# A minibinder against a STAS/SEC14 domain-containing protein

The surface this binder covers, on a STAS/SEC14 domain-containing protein from Flavobacteriaceae, combines a serine-rich loop with two helical stretches that expose nonpolar side chains among polar and charged ones. The 78-residue minibinder lays two helices across it. All structures here are modeled, so read every effect on binding as a prediction rather than a measurement.

Target sequence: MKVVESSLFTHVVSSYSIVNGTVYFFENYYILEMTEGANVTFDNSRDLLELVNKHYGENQQFGIISNRVNSYSSNILDSDKFILHHKNAVGKAVVTYSKNSSINFELESHFCKLNKKEFNSLYEAIHWIEDLLNINRKTAV

Starting binder: MARSSEEIAEEFAEIIRKFLRLLEEEPDELSPKDAEQVRRYLYRQYKALKEYFAEHGLEDDLTRAVIEELDRLFEPMR

The two are predicted to dock like this:
Amino acid sequence: MKVVESSLFTHVVSSYSIVNGTVYFFENYYILEMTEGANVTFDNSRDLLELVNKHYGENQQFGIISNRVNSYSSNILDSDKFILHHKNAVGKAVVTYSKNSSINFELESHFCKLNKKEFNSLYEAIHWIEDLLNINRKTAV
Amino acid sequence: MARSSEEIAEEFAEIIRKFLRLLEEEPDELSPKDAEQVRRYLYRQYKALKEYFAEHGLEDDLTRAVIEELDRLFEPMR
């Protein structure tokens, strides 16, 4: 299910067209949807990384949700570079809709050290991300 | 943390062997279309690894041995 086809769309803070797809920013997480056939690298993802830094900055924890509604490829050797630019990410949820995307997630997971989990529902992915963010929150003192 | 070239080569080889074995030993677990897409994805990653090592001038004995093994594993696809 795409973000624009969901009840989530009315809660998007801002959205941007980037080289490899569309990013939807929420207060504490972003949802990324790549275009069909994209070839994602660190070098061609700088527009995304600049937007993430602009929205969350150096001090805000946030979640990452990859909504894999389309087939695309990535350079898994770039994973360490991406991690260095997501130091405040609490986790990455990946939503898959096909067996081959699920296998590709498993393959990618051997290289990526970030806290990651696979889902088949965008809402379950959001729930997991929100739970991780609440673990890092405390009542006002 | 940055991984050394040795760590990248060993992790890549282990993963490639695992998934190629999956495709060969469990042919009924995936449709022919899904299996082909996984094989193409693996082939793209293998080519990216070779380019990465060439670009960075990484020529130690372990890195070379891993690339030679992967060349053999992907020979049928060339």
């Amino acid at each position: 299910m795409k973000v624009v086809e969901s009840s989530l769309f009315t809660h998007v803070v801002s959205s941007y067209s980037i080289v490899n797809g569309t990013v939807y920013f929420f207060e504490n997480y972003y949802i990324l949807e790549m275009t069909e056939g994209a070839n994602v690298t660190f070098d061609n993802s700088r527009d995304l990384l600049e937007l993430v830094n602009k929205h969350y900055g150096e001090n805000q924890q946030f979640g990452i949700i990859s909504n894999r509604v389309n087939s695309y490829s990535s350079n898994i050797l770039d994973s360490d570079k991406f991690i260095l630019h997501h130091k405040n990410a609490v986790g990455k949820a990946v939503v898959t809709y096909s067996k081959n995307s699920s296998i590709n997630f498993e393959l990618e997971s051997h290289f990526c050290k970030l806290n990651k989990k696979e889902f088949n529902s965008l809402y379950e992915a959001i729930h997991w991300i929100e739970d991780l963010l609440n673990i890092n929150r405390k009542t006002a003192v | 943390m940055a991984r050394s070239s040795e760590e990248i080569a060993e992790e890549f080889a282990e993963i490639i062997r695992k998934f190629l074995r999956l495709l060969e030993e469990e042919p009924d677990e995936l449709s022919p279309k899904d299996a082909e897409q996984v094989r193409r994805y693996l082939y793209r990653q293998y080519k990216a690894l070779k380019e990465y090592f060439a670009e960075h001038g990484l020529e130690d004995d372990l890195t070379r041995a891993v690339i030679e093994e992967l060349d053999r594993l992907f020979e049928p696809m060339r």

On binder helix 1, F12, I15 and F19 cover a largely hydrophobic strip that includes target I76, L77, I103, L107 and F111. On helix 2, Y41 hydrogen-bonds to target S74 and E108, and Q45 to the backbone of target S74 and I76. Each round mutates the binder, starting from the best design so far.

## The hydrophobic strip and the serine loop

Round 1 makes R3K+I15Y+E29Q+L49M, and predicted engagement of the target wanes. Beforehand, binder R3 forms a salt bridge with target D80, I15 lies against target L107, H110 and F111, E29 grazes target K99, and L49 meets target L77. The variant cannot be placed reliably, so its contacts are unknown and no single mutation takes the blame.

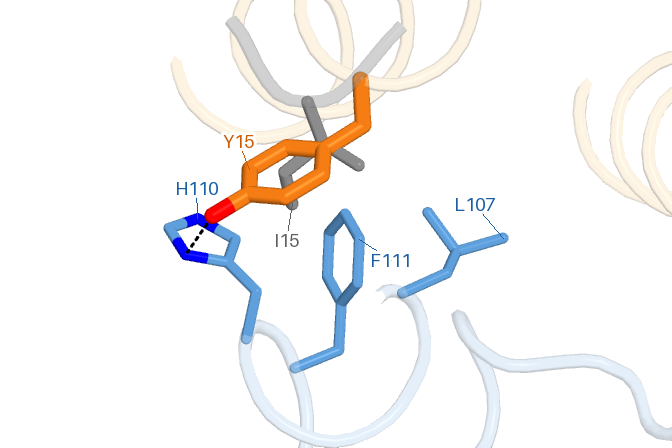
I15Y beside target L107, H110 and F111, with the old side chain gray, the new one orange and target residues blue. Dashes in these pictures mark polar contacts in a single prediction; only those that persist from model to model count as bonds in the text.

In round 2, the Q45N variant is predicted to be a stronger binder than the best design so far. Asparagine, one methylene shorter, keeps the hydrogen bonds to the backbone of target S74 and I76. Binder Q37, Y41 and R44 gain packing against target S71, I76 and N39 respectively, although Q37 loses its hydrogen bond to target N100. The shorter amide may let helix 2 settle closer. Q45N is carried forward.

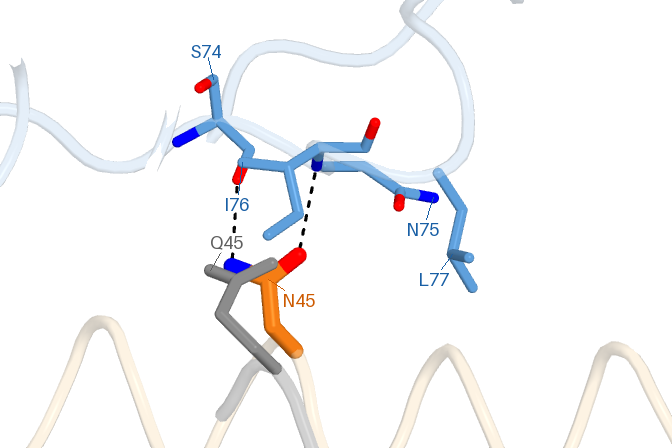
Q45N with target S74, N75, I76 and L77.

Taken as a set, R3K+F12Y+E29K+A48E in round 3 appears to disfavor predicted binding strongly. No dependable bound structure emerges. F12Y adds a hydroxyl among target I76, L77 and F111, and A48E puts a charge near target L77. Either could be costly on a nonpolar surface, but neither is tested alone.

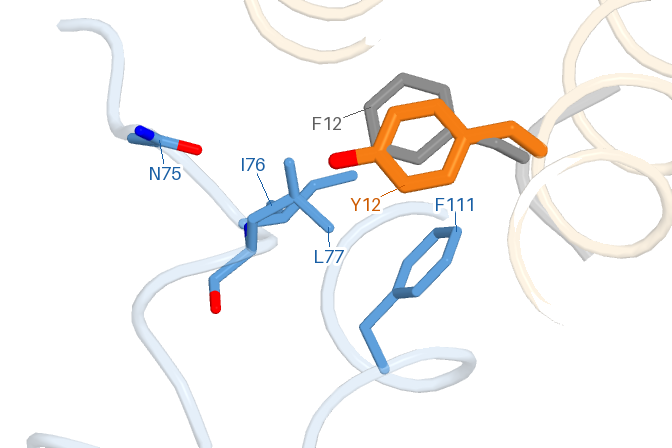
F12Y with target I76, L77 and F111.

Round 4 puts R3E+N45Y in the binder: likely a far poorer binder, by prediction. Binder R3 had rested on target F111, while N45 bonded to the target backbone. The variant's placement is uncertain, but a tyrosine ring probably cannot reproduce the small amide's geometry.

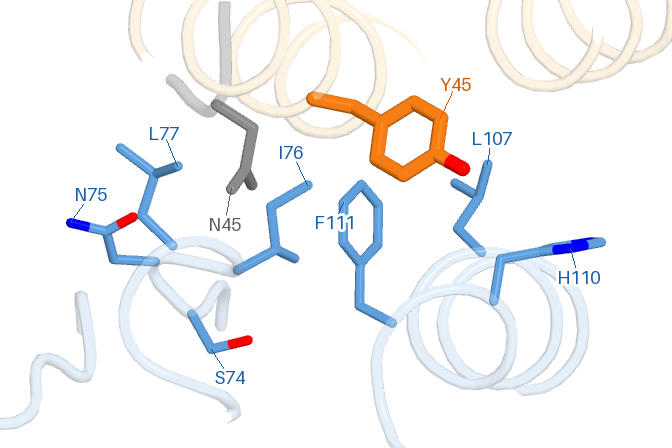
N45Y with target S74, I76, L107 and F111.

For R44D, in round 5, the predicted outcome is essentially no change in affinity. Aspartate on helix 2 gives up arginine's packing against target N39 but still touches and hydrogen-bonds to target S73. A serine hydroxyl can donate or accept, which may explain why either charge serves. R44 stays.

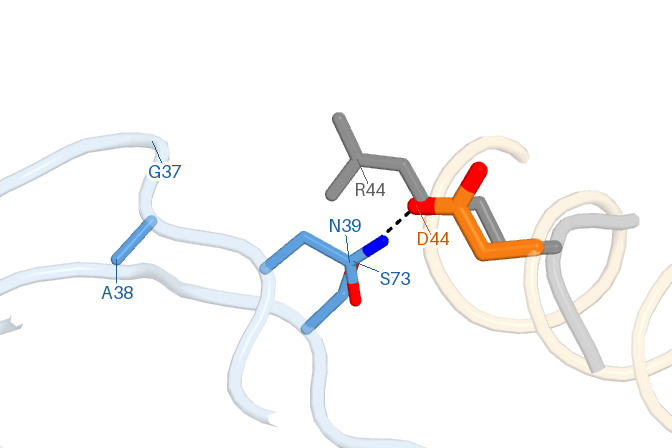
R44D with target G37, A38, N39 and S73.

## Around target F111 and along binder helix 2

Round 6 tries E11Q; modeled binding holds steady. Glutamate on helix 1 packs against target F111, whereas glutamine only brushes it. Neither that contact nor the charge seems to matter much, and E11 stays.

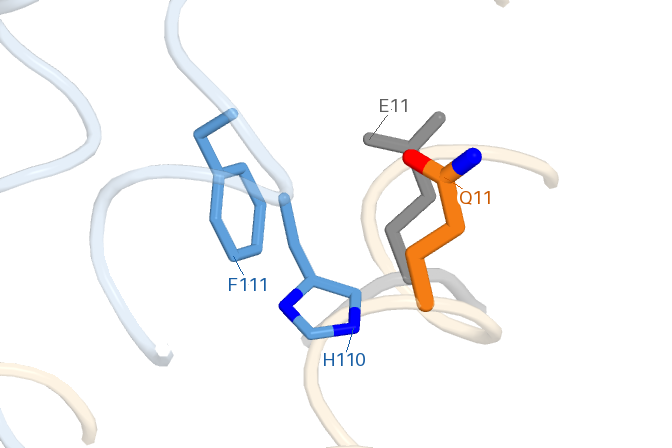
E11Q with target H110 and F111.

With R3F+I15M+V38Y+L49F in round 7, computed engagement falls sharply. Binder R3 and I15 had shared target F111, V38 had met target N100 and I103, and L49 had covered target L77. Adding several aromatic rings may crowd the interface, although there is no trustworthy complex to confirm this.

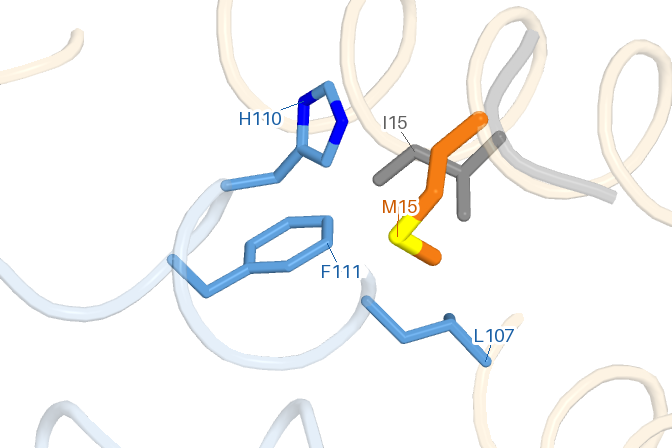
I15M with target L107, H110 and F111.

The round 8 variant, F12Q+L22D+Y41E+L42F, is predicted to be a much weaker binder, and its position on the target is unresolved. It removes binder F12 from the hydrophobic strip and Y41 from its broad contact between the target's serine loop and helix. The new carboxylates might also repel target E106 and E108, while L42F adds bulk beside target L107. These effects cannot be separated.

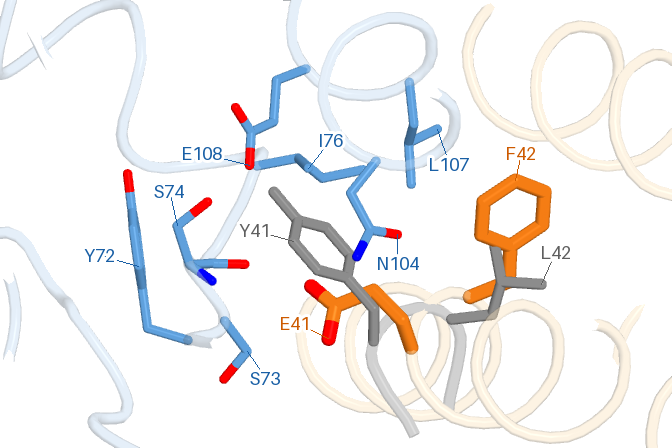
Y41E+L42F with target S73, S74, N104, L107 and E108.

Taken on its own, N45W in round 9 appears to disfavor modeled binding severely. The amide that bonded to the backbone of target S74 and I76 is gone, and no convincing pose is found. With asparagine ahead of glutamine, and tyrosine part of another large loss, this site seems to suit a small polar side chain.

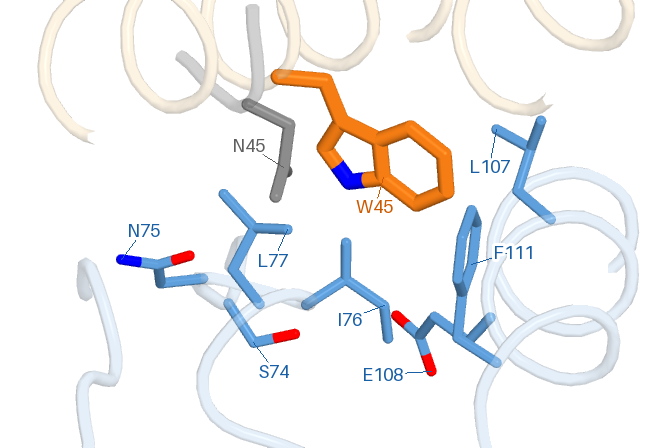
N45W with target S74, I76, L77 and L107.

Round 10 places E11L+D34N+L42I+L49H in the binder, which is expected to bind more poorly. The original residues touched target F111, N100, L107 and L77 respectively. Histidine may be too polar a partner for target L77, but without a reliable structure the cause stays open.

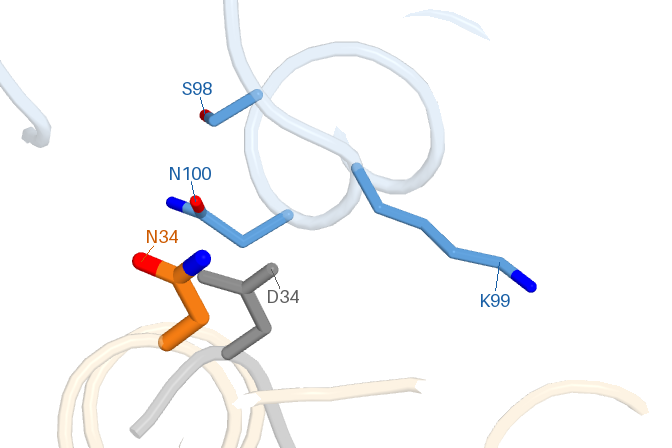
D34N with target S98, K99 and N100.

For R3Y, in round 11, predicted affinity is about the same. This residue in the binder's N-terminal loop leaves target F111 to pack against and hydrogen-bond with target K113. Binder Q37 trades packing on target N100 for hydrogen bonds to target N100, N104 and the Y72 backbone. Extra hydrogen bonds need not help, perhaps because they replace bonds to water. R3Y is not kept.

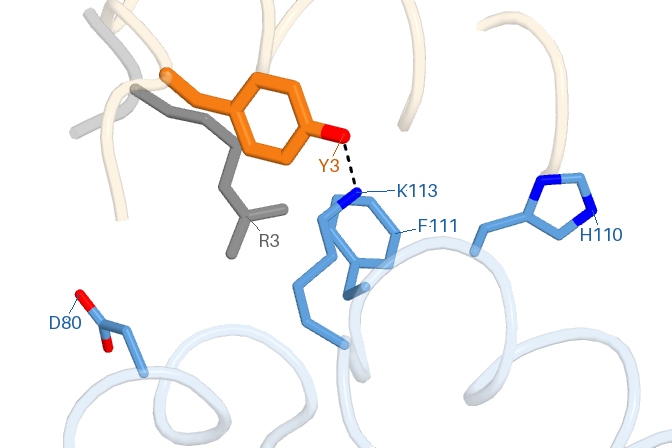
R3Y with target D80, H110, F111 and K113.

## Binder helix 1 and the target helix bearing E106

Round 12 tries I15L+L22R; modeled binding rises greatly. Leucine at 15 keeps the contacts with target L107, H110 and F111, and binder F19 gains one with target H110. Binder L22 had hardly reached target I103, whereas R22 forms a salt bridge with target E106, displacing binder K18 as its partner. The new charge pairing, the reshaped packing or both may be responsible. Both mutations are carried forward.

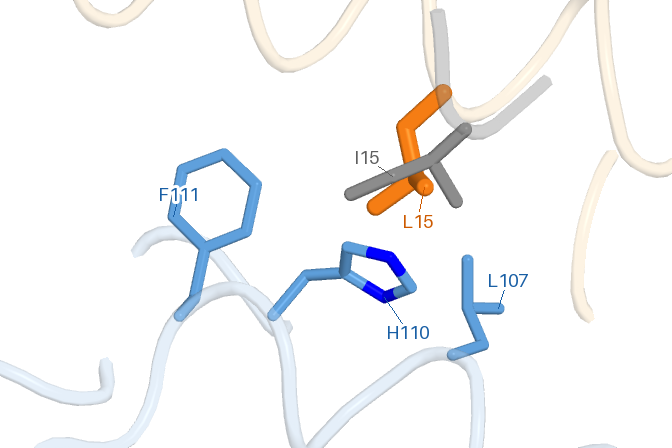
I15L with target L107, H110 and F111.

In round 13, predicted engagement by the I8V+F19D+Y41R+A48V variant drops steeply, and no bound arrangement is credible. Binder F19 had covered target I103, E106, L107 and H110, where aspartate would bring a charge against nonpolar and acidic groups. Y41R removes the ring whose hydroxyl bonded to target S74 and E108. These seem likelier causes than the two valines, though none is isolated.

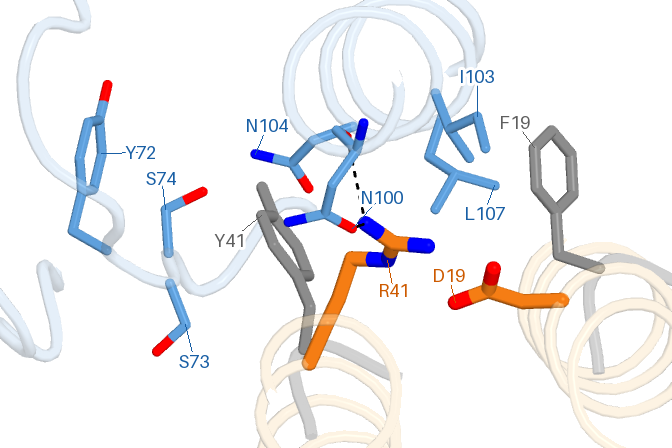
Y41R+F19D with target S73, S74, I103, N104 and L107.

The E11V variant of round 14 is computed to be a weaker binder. Valine packs against target F111, which glutamate now only skims, but binder F19 loses target H110. Since glutamine was tolerated here, loss of charge is an unlikely cause; a β-branched residue may simply suit the helix poorly.

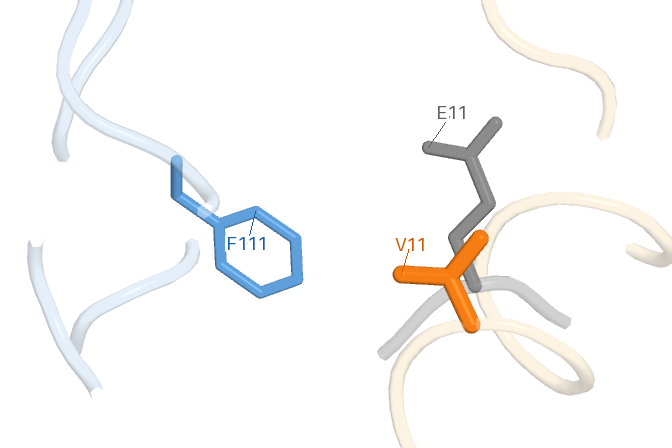
E11V with target F111.

By itself, R22K in round 15 appears to disfavor predicted binding strongly. Lysine still forms the salt bridge with target E106, so the contacts do not explain the loss. Arginine's longer reach and broad guanidinium group may offer something that charge alone does not.

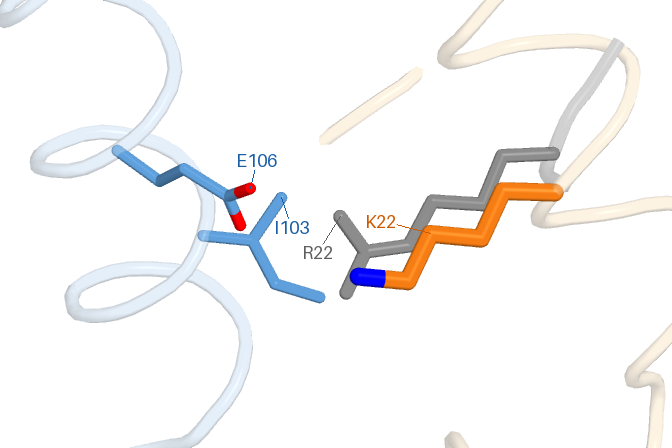
R22K with target I103 and E106.

## Target L77 and the binder's N-terminal end

Round 16 puts L49F in the binder: likely a poorer binder, according to the model. Phenylalanine meets target L77 as leucine did, but binder F12 loses that same partner and F19 loses target H110. The larger ring on helix 2 may disturb how helix 1 sits.

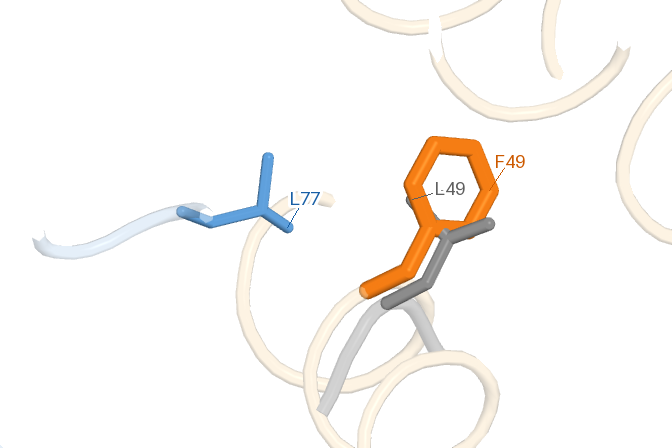
L49F with target L77.

For R3K+E10L+E11A+F12L, in round 17, the prediction is a gain of affinity. Binder A11 packs against target F111, which glutamate scarcely touched, and L12 retains target I76, L77 and F111. Binder K3 and L10 make no lasting target contact, while F19 loses target H110 and L42 loses target L107. Smaller, helix-friendly residues at 11 and 12 may fit better, but the credit belongs to the set. All four are carried forward.

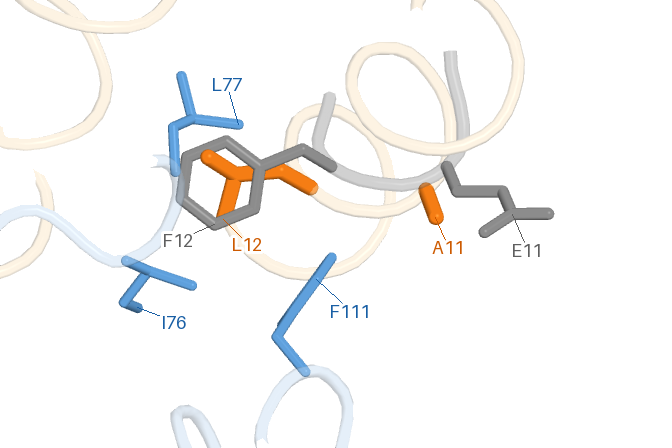
F12L+E11A with target I76, L77 and F111.

Round 18 tries S4T; binding stays level, per the model. Neither serine nor threonine at this loop position contacts the target consistently, which fits the neutral result. S4 stays.

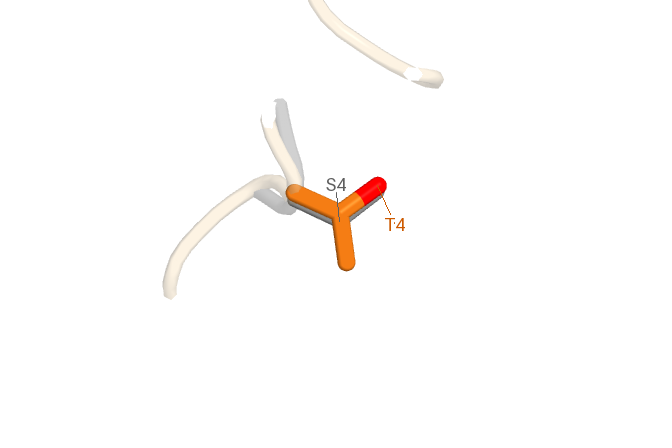
S4T, with no target residue close enough to be drawn.

## The whole interface

The best design overall comes from round 17. It carries R3K+E10L+E11A+F12L+I15L+L22R+Q45N, has a confidently modeled interface, and is predicted to bind far better than the starting binder.

Final binder: MAKSSEEIALALAELIRKFLRRLEEEPDELSPKDAEQVRRYLYRNYKALKEYFAEHGLEDDLTRAVIEELDRLFEPMR

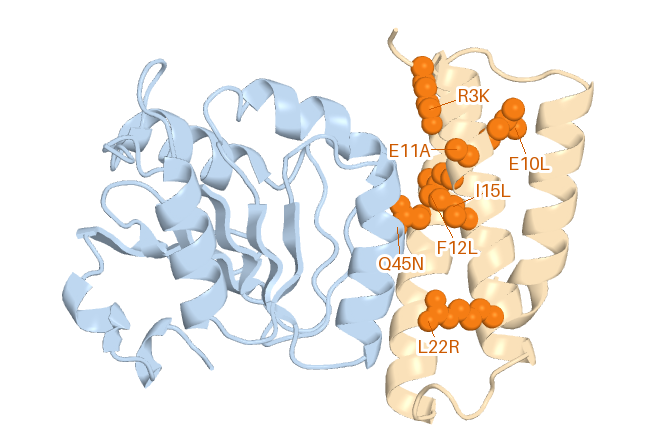
The final complex, with the target pale blue, the binder pale orange and side chains that differ from the start as orange spheres.

The predictions favor a compact nonpolar face on binder helix 1: A11, L12, L15 and F19 over the strip formed by target I76, L77, I103, L107 and F111. Beside it, position 22 does much better with arginine than lysine as the partner of target E106. On helix 2, they favor a short amide at 45 for the backbone of target S74 and I76, and leucine over phenylalanine at 49 for target L77. Binder Y41 combines broad packing with hydrogen bonds and looks worth keeping, although, like F19, it is replaced only alongside other mutations.

Binder positions 3, 4 and 44 tolerate the single changes tried. The predictions argue against aromatic bulk at 45 or 49, valine at 11 and, less certainly, charged residues in place of the rings at 19 and 41.